Client: The target is an Arm DNA-binding domain-containing protein from Flavobacterium: MKRKVSILFYAKRAKANVNGLVPIYTRITINGKRIELSSNRFVEISKWSTEAGKMKGNSEEARSINNHLDMLRIQIIDMQMELGLT

The starting nanobody, numbered sequentially, is: QVQLQESGGGLVQAGGSLRLSCAASGSGFILLEAGWYRQAPGKEREFVAGINVFGTTEYADSVKGRFTISRDNDTVYLQMNSLKPEDTAVYYCAAEVIFSDPSLGFRDYWGQGTQVTVSS

The two are predicted to dock like this:
């Protein structure tokens, strides 16, 4: 049986803090059902690329955030392998 | 499929500490989110603390700085320090899991609750 699994990183604008920073969330979708988990990182909305699912640019901040998101993606892949979801 | 078993409740004096545990048992699942809710007599159940699979935590304002949620595999802990009489409630563990069986998918589970009583 084949499962469709997708991962989306997005900035959840509705939860912006007082400094205008927006939390990054991870949406995991499996066979049309989804769960949304906080990714424990914040980004200035103008620096977030919705299309790329990451922070724009090559600054130290962008590298730190994007490396963190890459690590979360690896964790989700490991969960898929553990459960045999693919 | 999954059962949640709380433990660690009891009677404690104000200013004291308790540690609640919630053990998730079953097979073919991963704990994606878990947390604690509480319900005092005559009140609605309210969120206390949560932790997700990435280690991200969240706390109700009323417990920030006093309570700490943590996770070790399929067991979730709530360390409750500086307890106050208003913390008296039945504490429920809740979890959202993903099953390897595609017919089950995402499922939510609740424990049966553990009583915490804080005397003045």
């Amino acid at each position: 049986m084949k499962r469709k699994v997708s991962i989306l990183f997005y900035a959840k604008r509705a939860k912006a803090n007082v400094n205008g920073l927006v939390p990054i969330y991870t949406r995991i979708t499996i066979n049309g059902k989804r769960i949304e988990l906080s990714s424990n990182r914040f980004v200035e909305i103008s620096k977030w690329s919705t299309e790329a699912g990451k922070m724009k640019g090559n600054s130290e901040e962008a590298r730190s955030i994007n490396n963190h998101l890459d690590m979360l993606r690896i964790q989700i892949i490991d969960m898929q392998m553990e459960l045999g979801l693919t | 499929q999954v059962q949640l078993q709380e433990s660690g409740g009891g009677l404690v004096q104000a200013g004291g500490s308790l540690r609640l545990s919630c053990a998730a048992s079953g097979s073919g699942f991963i704990l994606l989110e878990a947390g604690w809710y509480r319900q005092a007599p005559g009140k609605e159940r309210e969120f206390v603390a949560g932790i997700n699979v990435f280690g991200t935590t969240e706390y109700a304002d009323s417990v920030k700085g006093r309570f700490t949620i943590s996770r070790d595999n399929d067991t979730v802990y709530l360390q409750m320090n500086s307890l106050k009489p208003e913390d008296t409630a039945v504490y429920y563990c809740a979890a959202e899991v993903i099953f390897s069986d595609p017919s089950l998918g995402f499922r939510d589970y609740w424990g049966q609750g553990t009583q915490v009583t804080v005397s003045s």

Consultant: All structures and outcomes here are computed predictions, not measurements.

Client: How does N52Q, in CDR2, affect the favourability of binding?

Consultant: Predicted favourability goes down. Glutamine lengthens the amide side chain, but neither version has a reliable docking position, so contacts can't explain why.

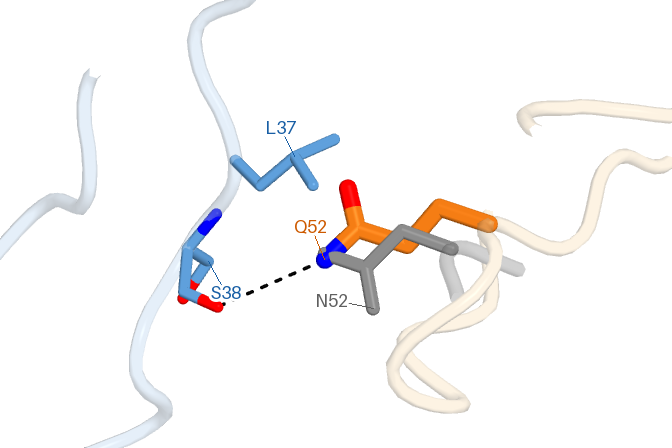
N52Q near target Leu37 and Ser38, with the old side chain gray, the new orange and target residues blue. Dashes in these pictures mark polar contacts in a single prediction; the discussion ignores those that don't recur across predictions.

Client: What is the verdict on L32I, in CDR1?

Consultant: Detrimental, by prediction. The side chain stays hydrophobic but branches nearer the backbone, and the binder's placement remains uncertain.

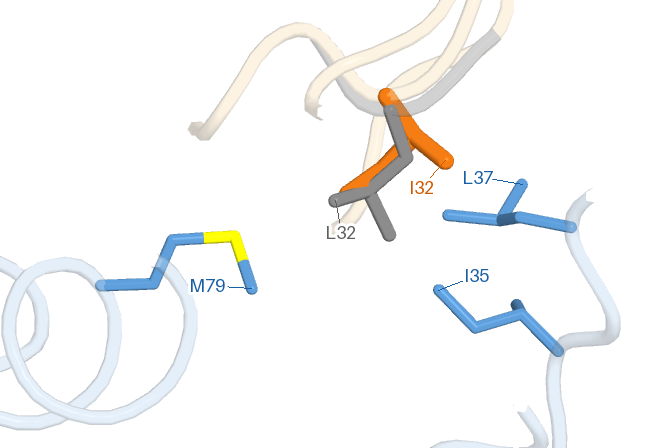
L32I near target Ile35, Leu37 and Met79.

Client: Is binding lost with F54L, in CDR2?

Consultant: Yes, predicted binding declines. An aromatic ring gives way to a smaller aliphatic group, with no dependable contacts to compare.

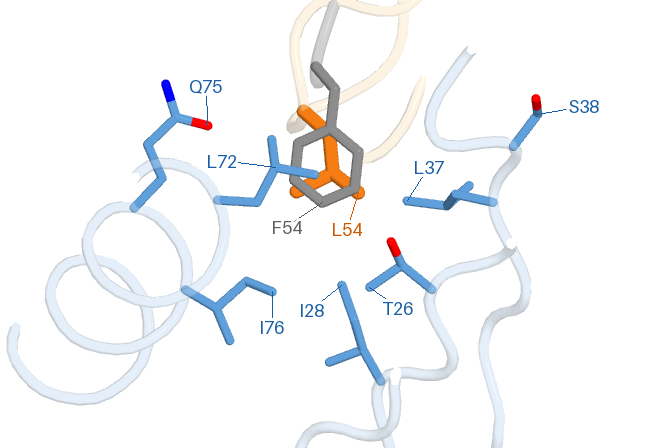
F54L near target Leu37, Leu72 and Ile76.

Client: Is the design with L32M and E33T in CDR1, plus V53T in CDR2, a poorer binder than the parent sequence?

Consultant: Yes, it is predicted to be poorer. It removes a charge and adds hydroxyls without settling on the target, and no single substitution can be blamed.

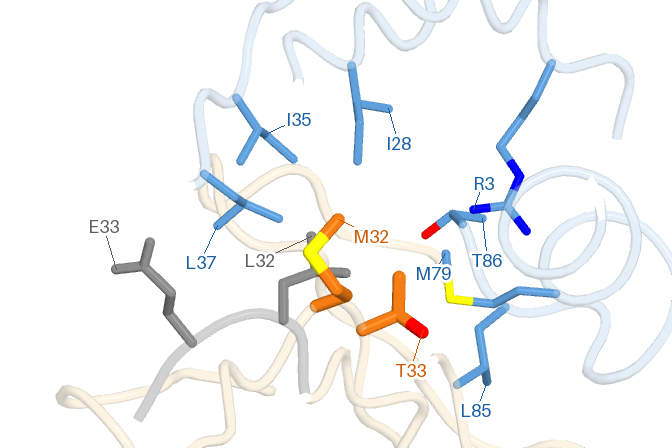
L32M and E33T near target Ile35, Leu37 and Met79.

Client: Do G28A, F54L and P102S, one in each CDR, make the binder stick better?

Consultant: No, modelled binding worsens. Replacing glycine and proline may alter loop flexibility, but the complex stays too uncertain to interpret.

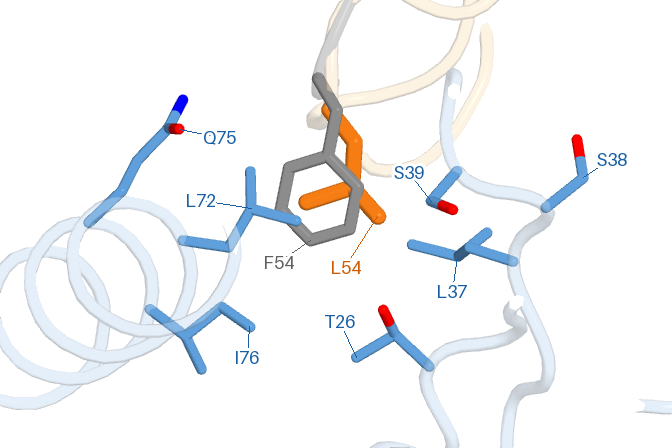
F54L near target Thr26, Leu37 and Leu72.

Client: Does F54D make the association less stable?

Consultant: Yes, it is computed to be less stable. A small, charged side chain replaces the ring, again without a trustworthy binding arrangement.

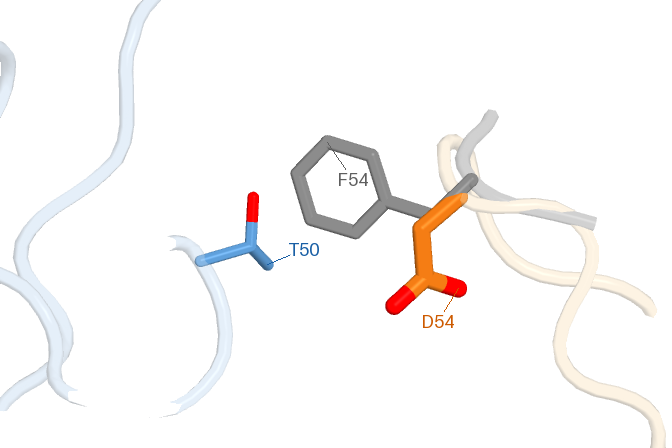
F54D near target Thr50, with the old binder overlaid on the new pose.

Client: How does F54Q affect the favourability of binding?

Consultant: It goes down in the prediction. A neutral polar group also fails to give the binder a definite site.

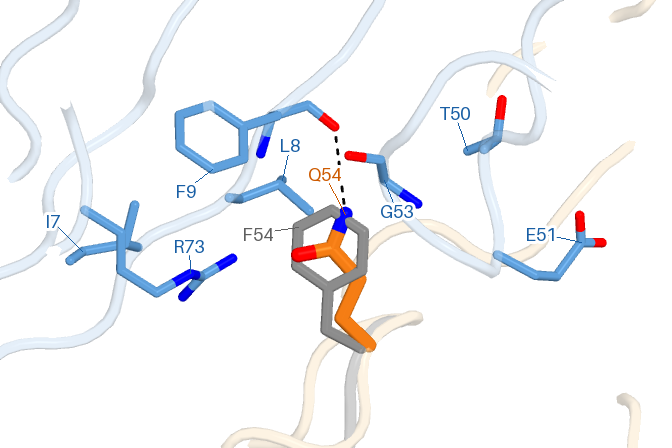
F54Q near target Phe9, Thr50 and Arg73, with the old binder overlaid on the new pose.

Client: And the verdict on F54I?

Consultant: Predicted to be detrimental. Docking remains unresolved, though losses with both isoleucine and leucine suggest that hydrophobicity alone can't replace the binder's Phe54.

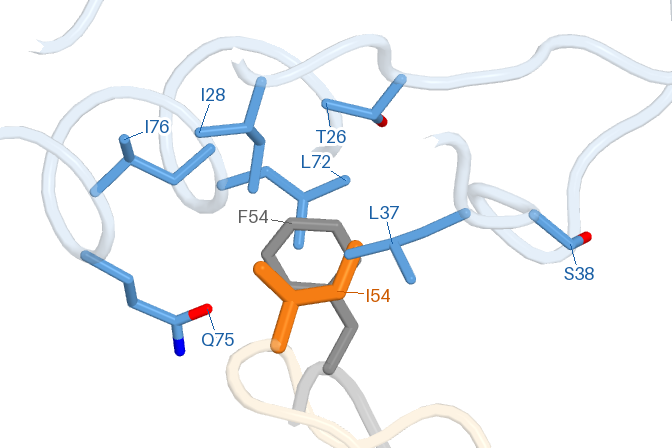
F54I near target Leu37, Leu72 and Ile76.

Client: Is binding lost with D101E, F106Y and R107K, in CDR3?

Consultant: Yes, modelled binding declines. The charges and the aromatic ring are kept, and no reliable contacts reveal the cause. The starting design remains the parent sequence.

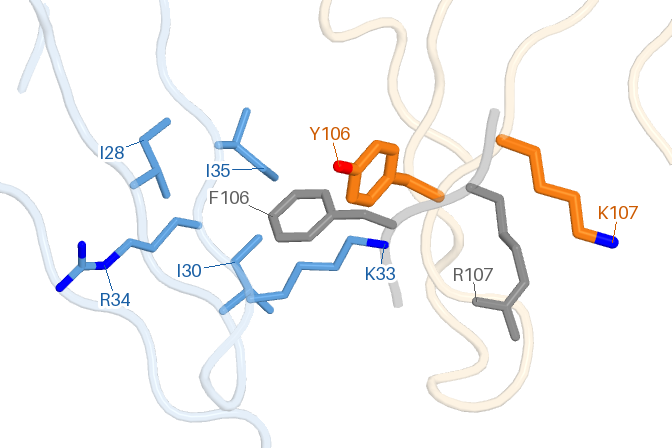
F106Y and R107K near target Lys33, Arg34 and Ile35.

Client: Is the I98M design, changed in CDR3, a poorer binder than the parent sequence?

Consultant: No, it is predicted to bind far better. The previously unplaced binder now docks convincingly, with its Met98 against target Ile30 and Leu83. Methionine's long, flexible side chain probably fits this hydrophobic patch better than branched isoleucine. This becomes the parent sequence.

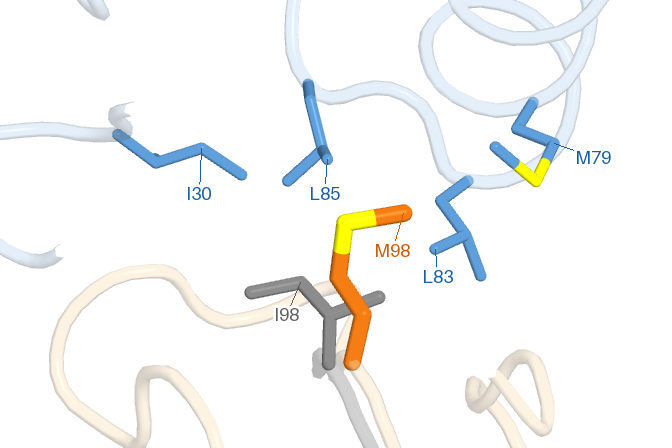
I98M near target Ile30, Met79 and Leu83.

Client: Does G105A, also in CDR3, make the binder stick better?

Consultant: Yes, predicted binding improves. Glycine only grazes target Lys33, whereas alanine rests against it. The added methyl may meet the lysine's hydrocarbon stem or steady the loop. G105A is carried forward.

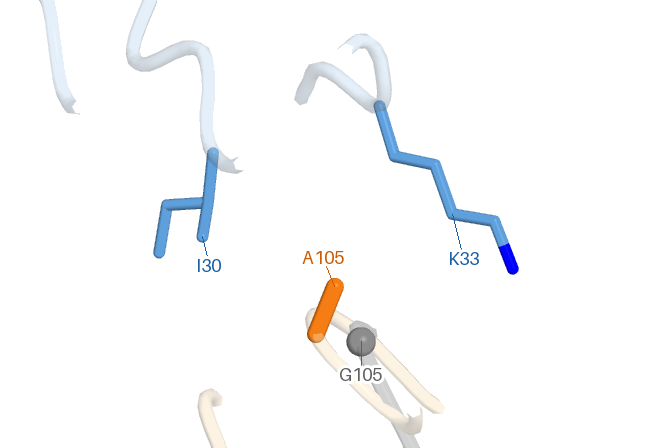
G105A near target Ile30 and Lys33.

Client: Does I30F, in the binder's CDR1, make the association less stable?

Consultant: No, computed stability is about the same. Phenylalanine keeps isoleucine's contacts with target Met79 and Leu83 and reaches Glu82, but binder Leu32 loses touch with Met79. The gain and loss may cancel, and the parent sequence stands.

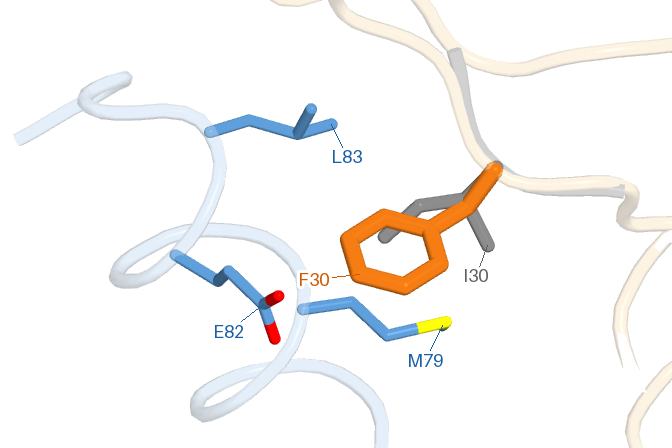
I30F near target Met79, Glu82 and Leu83.

Client: How does F106S, in CDR3, affect the favourability of binding?

Consultant: Predicted favourability drops sharply. Binder Phe106 lies across target Ile28, Ile30, Lys33, Arg34 and Ile35, and with serine the docking is no longer credible. A small polar group presumably can't cover those isoleucines.

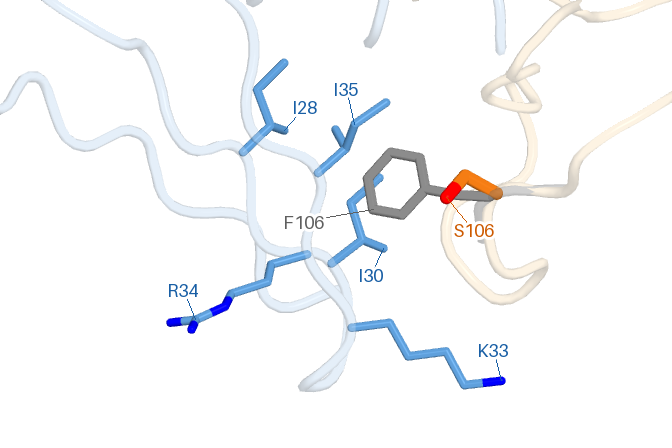
F106S overlaid on the parent's pose, near target Ile28, Ile30 and Ile35.

Client: What is the verdict on I30R in CDR1 with F99L and L104M in CDR3?

Consultant: Beneficial, by prediction. Binder Arg30 still lies against target Met79 and Leu83, probably through its aliphatic stem. Binder position 99 goes from brushing target Leu83 and Leu85 to brushing only Leu83. Binder Met104 grazes target Lys33, where leucine had no steady contact, and binder Ser103 gains a backbone hydrogen bond to that lysine. The credit can't be divided, and all three substitutions enter the parent sequence.

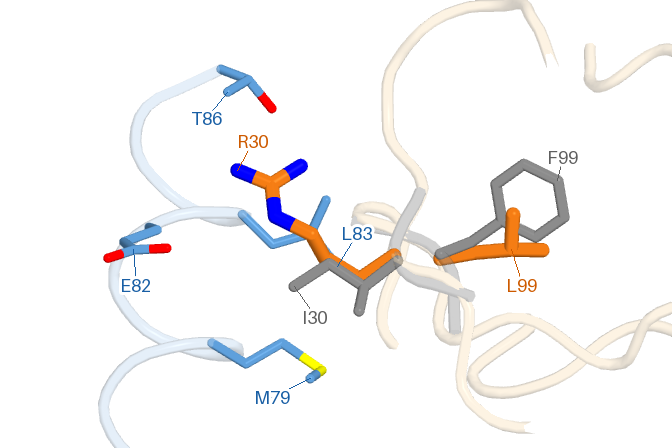
I30R and F99L near target Met79, Glu82 and Leu83.

Client: Is binding lost with E96T, A105G and F106L, in CDR3?

Consultant: No, predicted binding is roughly preserved. Binder Thr96 meets target Ile35 as glutamate did, and binder Leu106 keeps the ring's partners except Ile28. Binder Gly105 only skims target Ile30 and Asn31, where alanine pressed against Ile30 and Lys33.

Elsewhere, binder Asn52 gains contact with target Leu37, while binder Leu32 leaves target Met79 and the hydrogen bonds to target Asn40 and Lys33 disappear. Leucine seems an adequate hydrophobic stand-in at 106 in this combination, but the parent sequence stays.

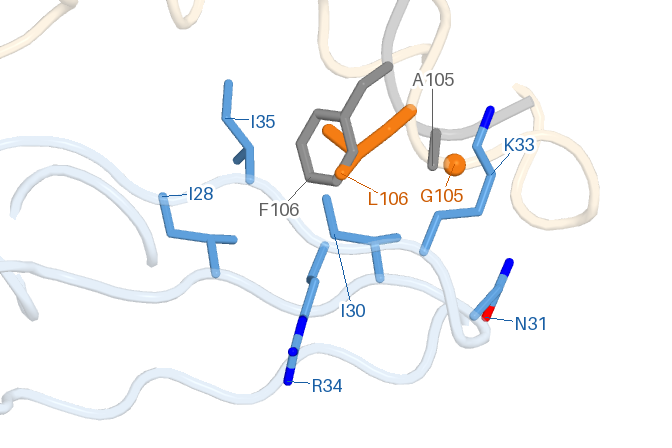
F106L and A105G near target Ile28, Ile30, Lys33 and Ile35.

Client: Is the design with L32G, T56R and P102N, one per CDR, a poorer binder than the parent sequence?

Consultant: Yes, far poorer in the prediction, and its placement becomes uncertain. In the parent, binder Leu32 contacts target Ile35 and Met79, binder Thr56 hydrogen-bonds to the backbone of target Ser38 and Asn40, and binder Pro102 brushes target Arg3, Ile30 and Asn31. Lost hydrophobic contact, disrupted hydrogen bonds or a looser loop could each contribute.

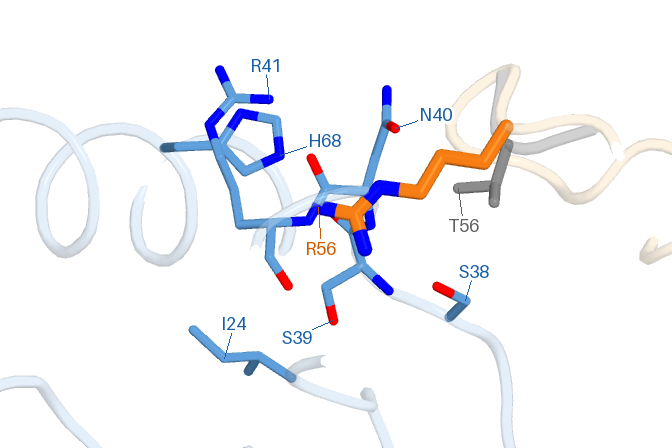
T56R overlaid on the parent's pose, near target Ser38, Ser39 and Asn40.

Client: Do L32Y in CDR1 and S100D and P102R in CDR3 make the binder stick better?

Consultant: No, modelled binding is much worse, with no dependable docking. Tyrosine may crowd the space binder Leu32 fills by target Ile35 and Met79. Aspartate puts a charge where binder Ser100 meets target Leu83, and arginine could repel target Arg3. None of these possibilities is isolated.

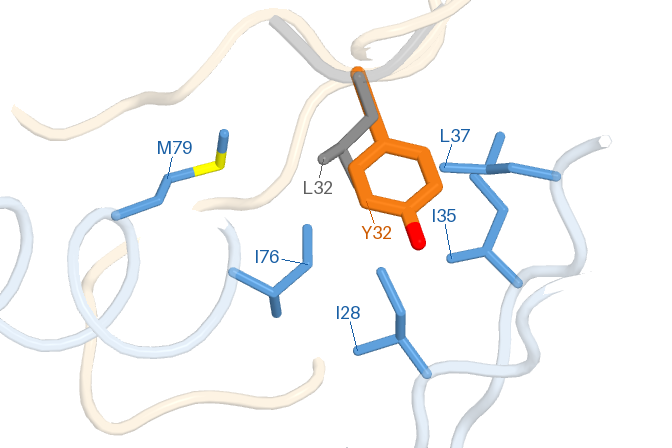
L32Y overlaid on the parent's pose, near target Ile35, Leu37 and Met79.

Client: Does F54Y make the association less stable?

Consultant: Yes, it is predicted to be far less stable. Binder Phe54 nestles among target Thr26, Leu37, Leu72, Gln75 and Ile76, and adding just a hydroxyl leaves the complex unresolved. Given the earlier substitutions here, this largely hydrophobic pocket seems to need both the ring's shape and its nonpolar edge.

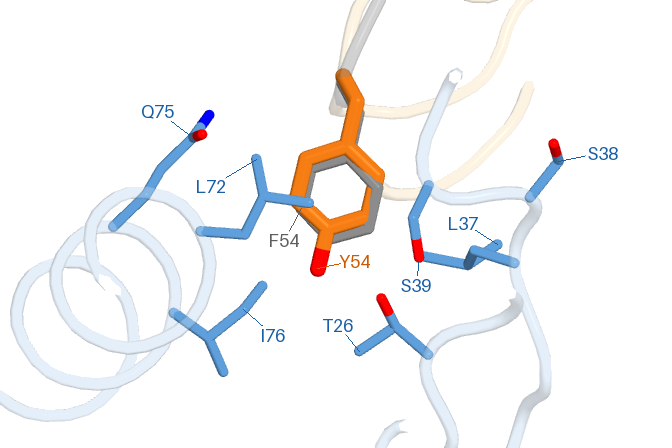
F54Y overlaid on the parent's pose, near target Thr26, Leu37, Leu72 and Ile76.

Client: How does S100N, in CDR3, affect the favourability of binding?

Consultant: The prediction is essentially unchanged. Asparagine keeps serine's contact with target Leu83 and adds a hydrogen bond to its backbone. However, binder Ser103 and Ala105 lose their hold on target Lys33, perhaps offsetting that gain. The parent sequence is retained.

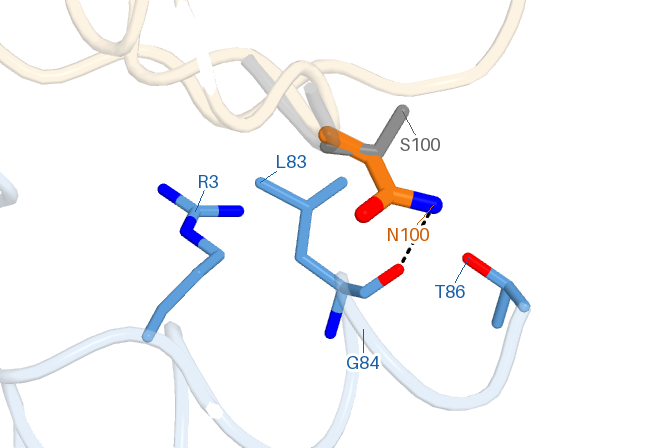
S100N near target Arg3, Leu83 and Gly84.

Client: Which design is best overall?

Consultant: The one with I30R, I98M, F99L, L104M and G105A, predicted to bind far better than the start: QVQLQESGGGLVQAGGSLRLSCAASGSGFRLLEAGWYRQAPGKEREFVAGINVFGTTEYADSVKGRFTISRDNDTVYLQMNSLKPEDTAVYYCAAEVMLSDPSMAFRDYWGQGTQVTVSS

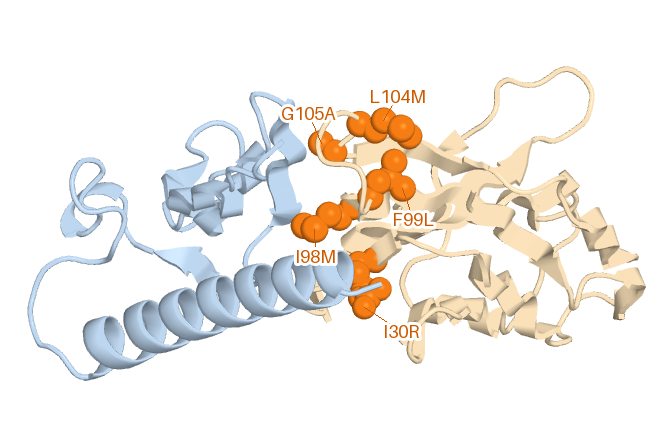
The final complex, with the target pale blue, the binder pale orange and substituted side chains as orange spheres.

Client: What does this target want from a binder?

Consultant: The predictions favor hydrophobic side chains fitted to its strands and helix. The binder needs phenylalanine at 54 for the pocket around target Leu37, Leu72 and Ile76, and flexible methionine at 98 against target Ile30, Met79, Gln80 and Leu83. At 106, phenylalanine, or possibly leucine, covers the target's strand isoleucines.

In support, the predictions favor binder Leu32 against target Ile35 and Met79, and Ala105 beside target Lys33. Binder Asn52 and Thr56 hydrogen-bond to the target backbone around Ser38 and Asn40, while the backbones of binder Val53 and Ser103 bond to target Gln75 and Lys33, respectively. Binder position 30 accepts varied side chains with nonpolar surface, and 100 accepts serine or asparagine.

Avoid replacing binder Phe54, even with tyrosine, or putting a small polar residue at 106. Drastic changes at binder positions 32, 56, 100 and 102 also look risky, though they appear only in combinations.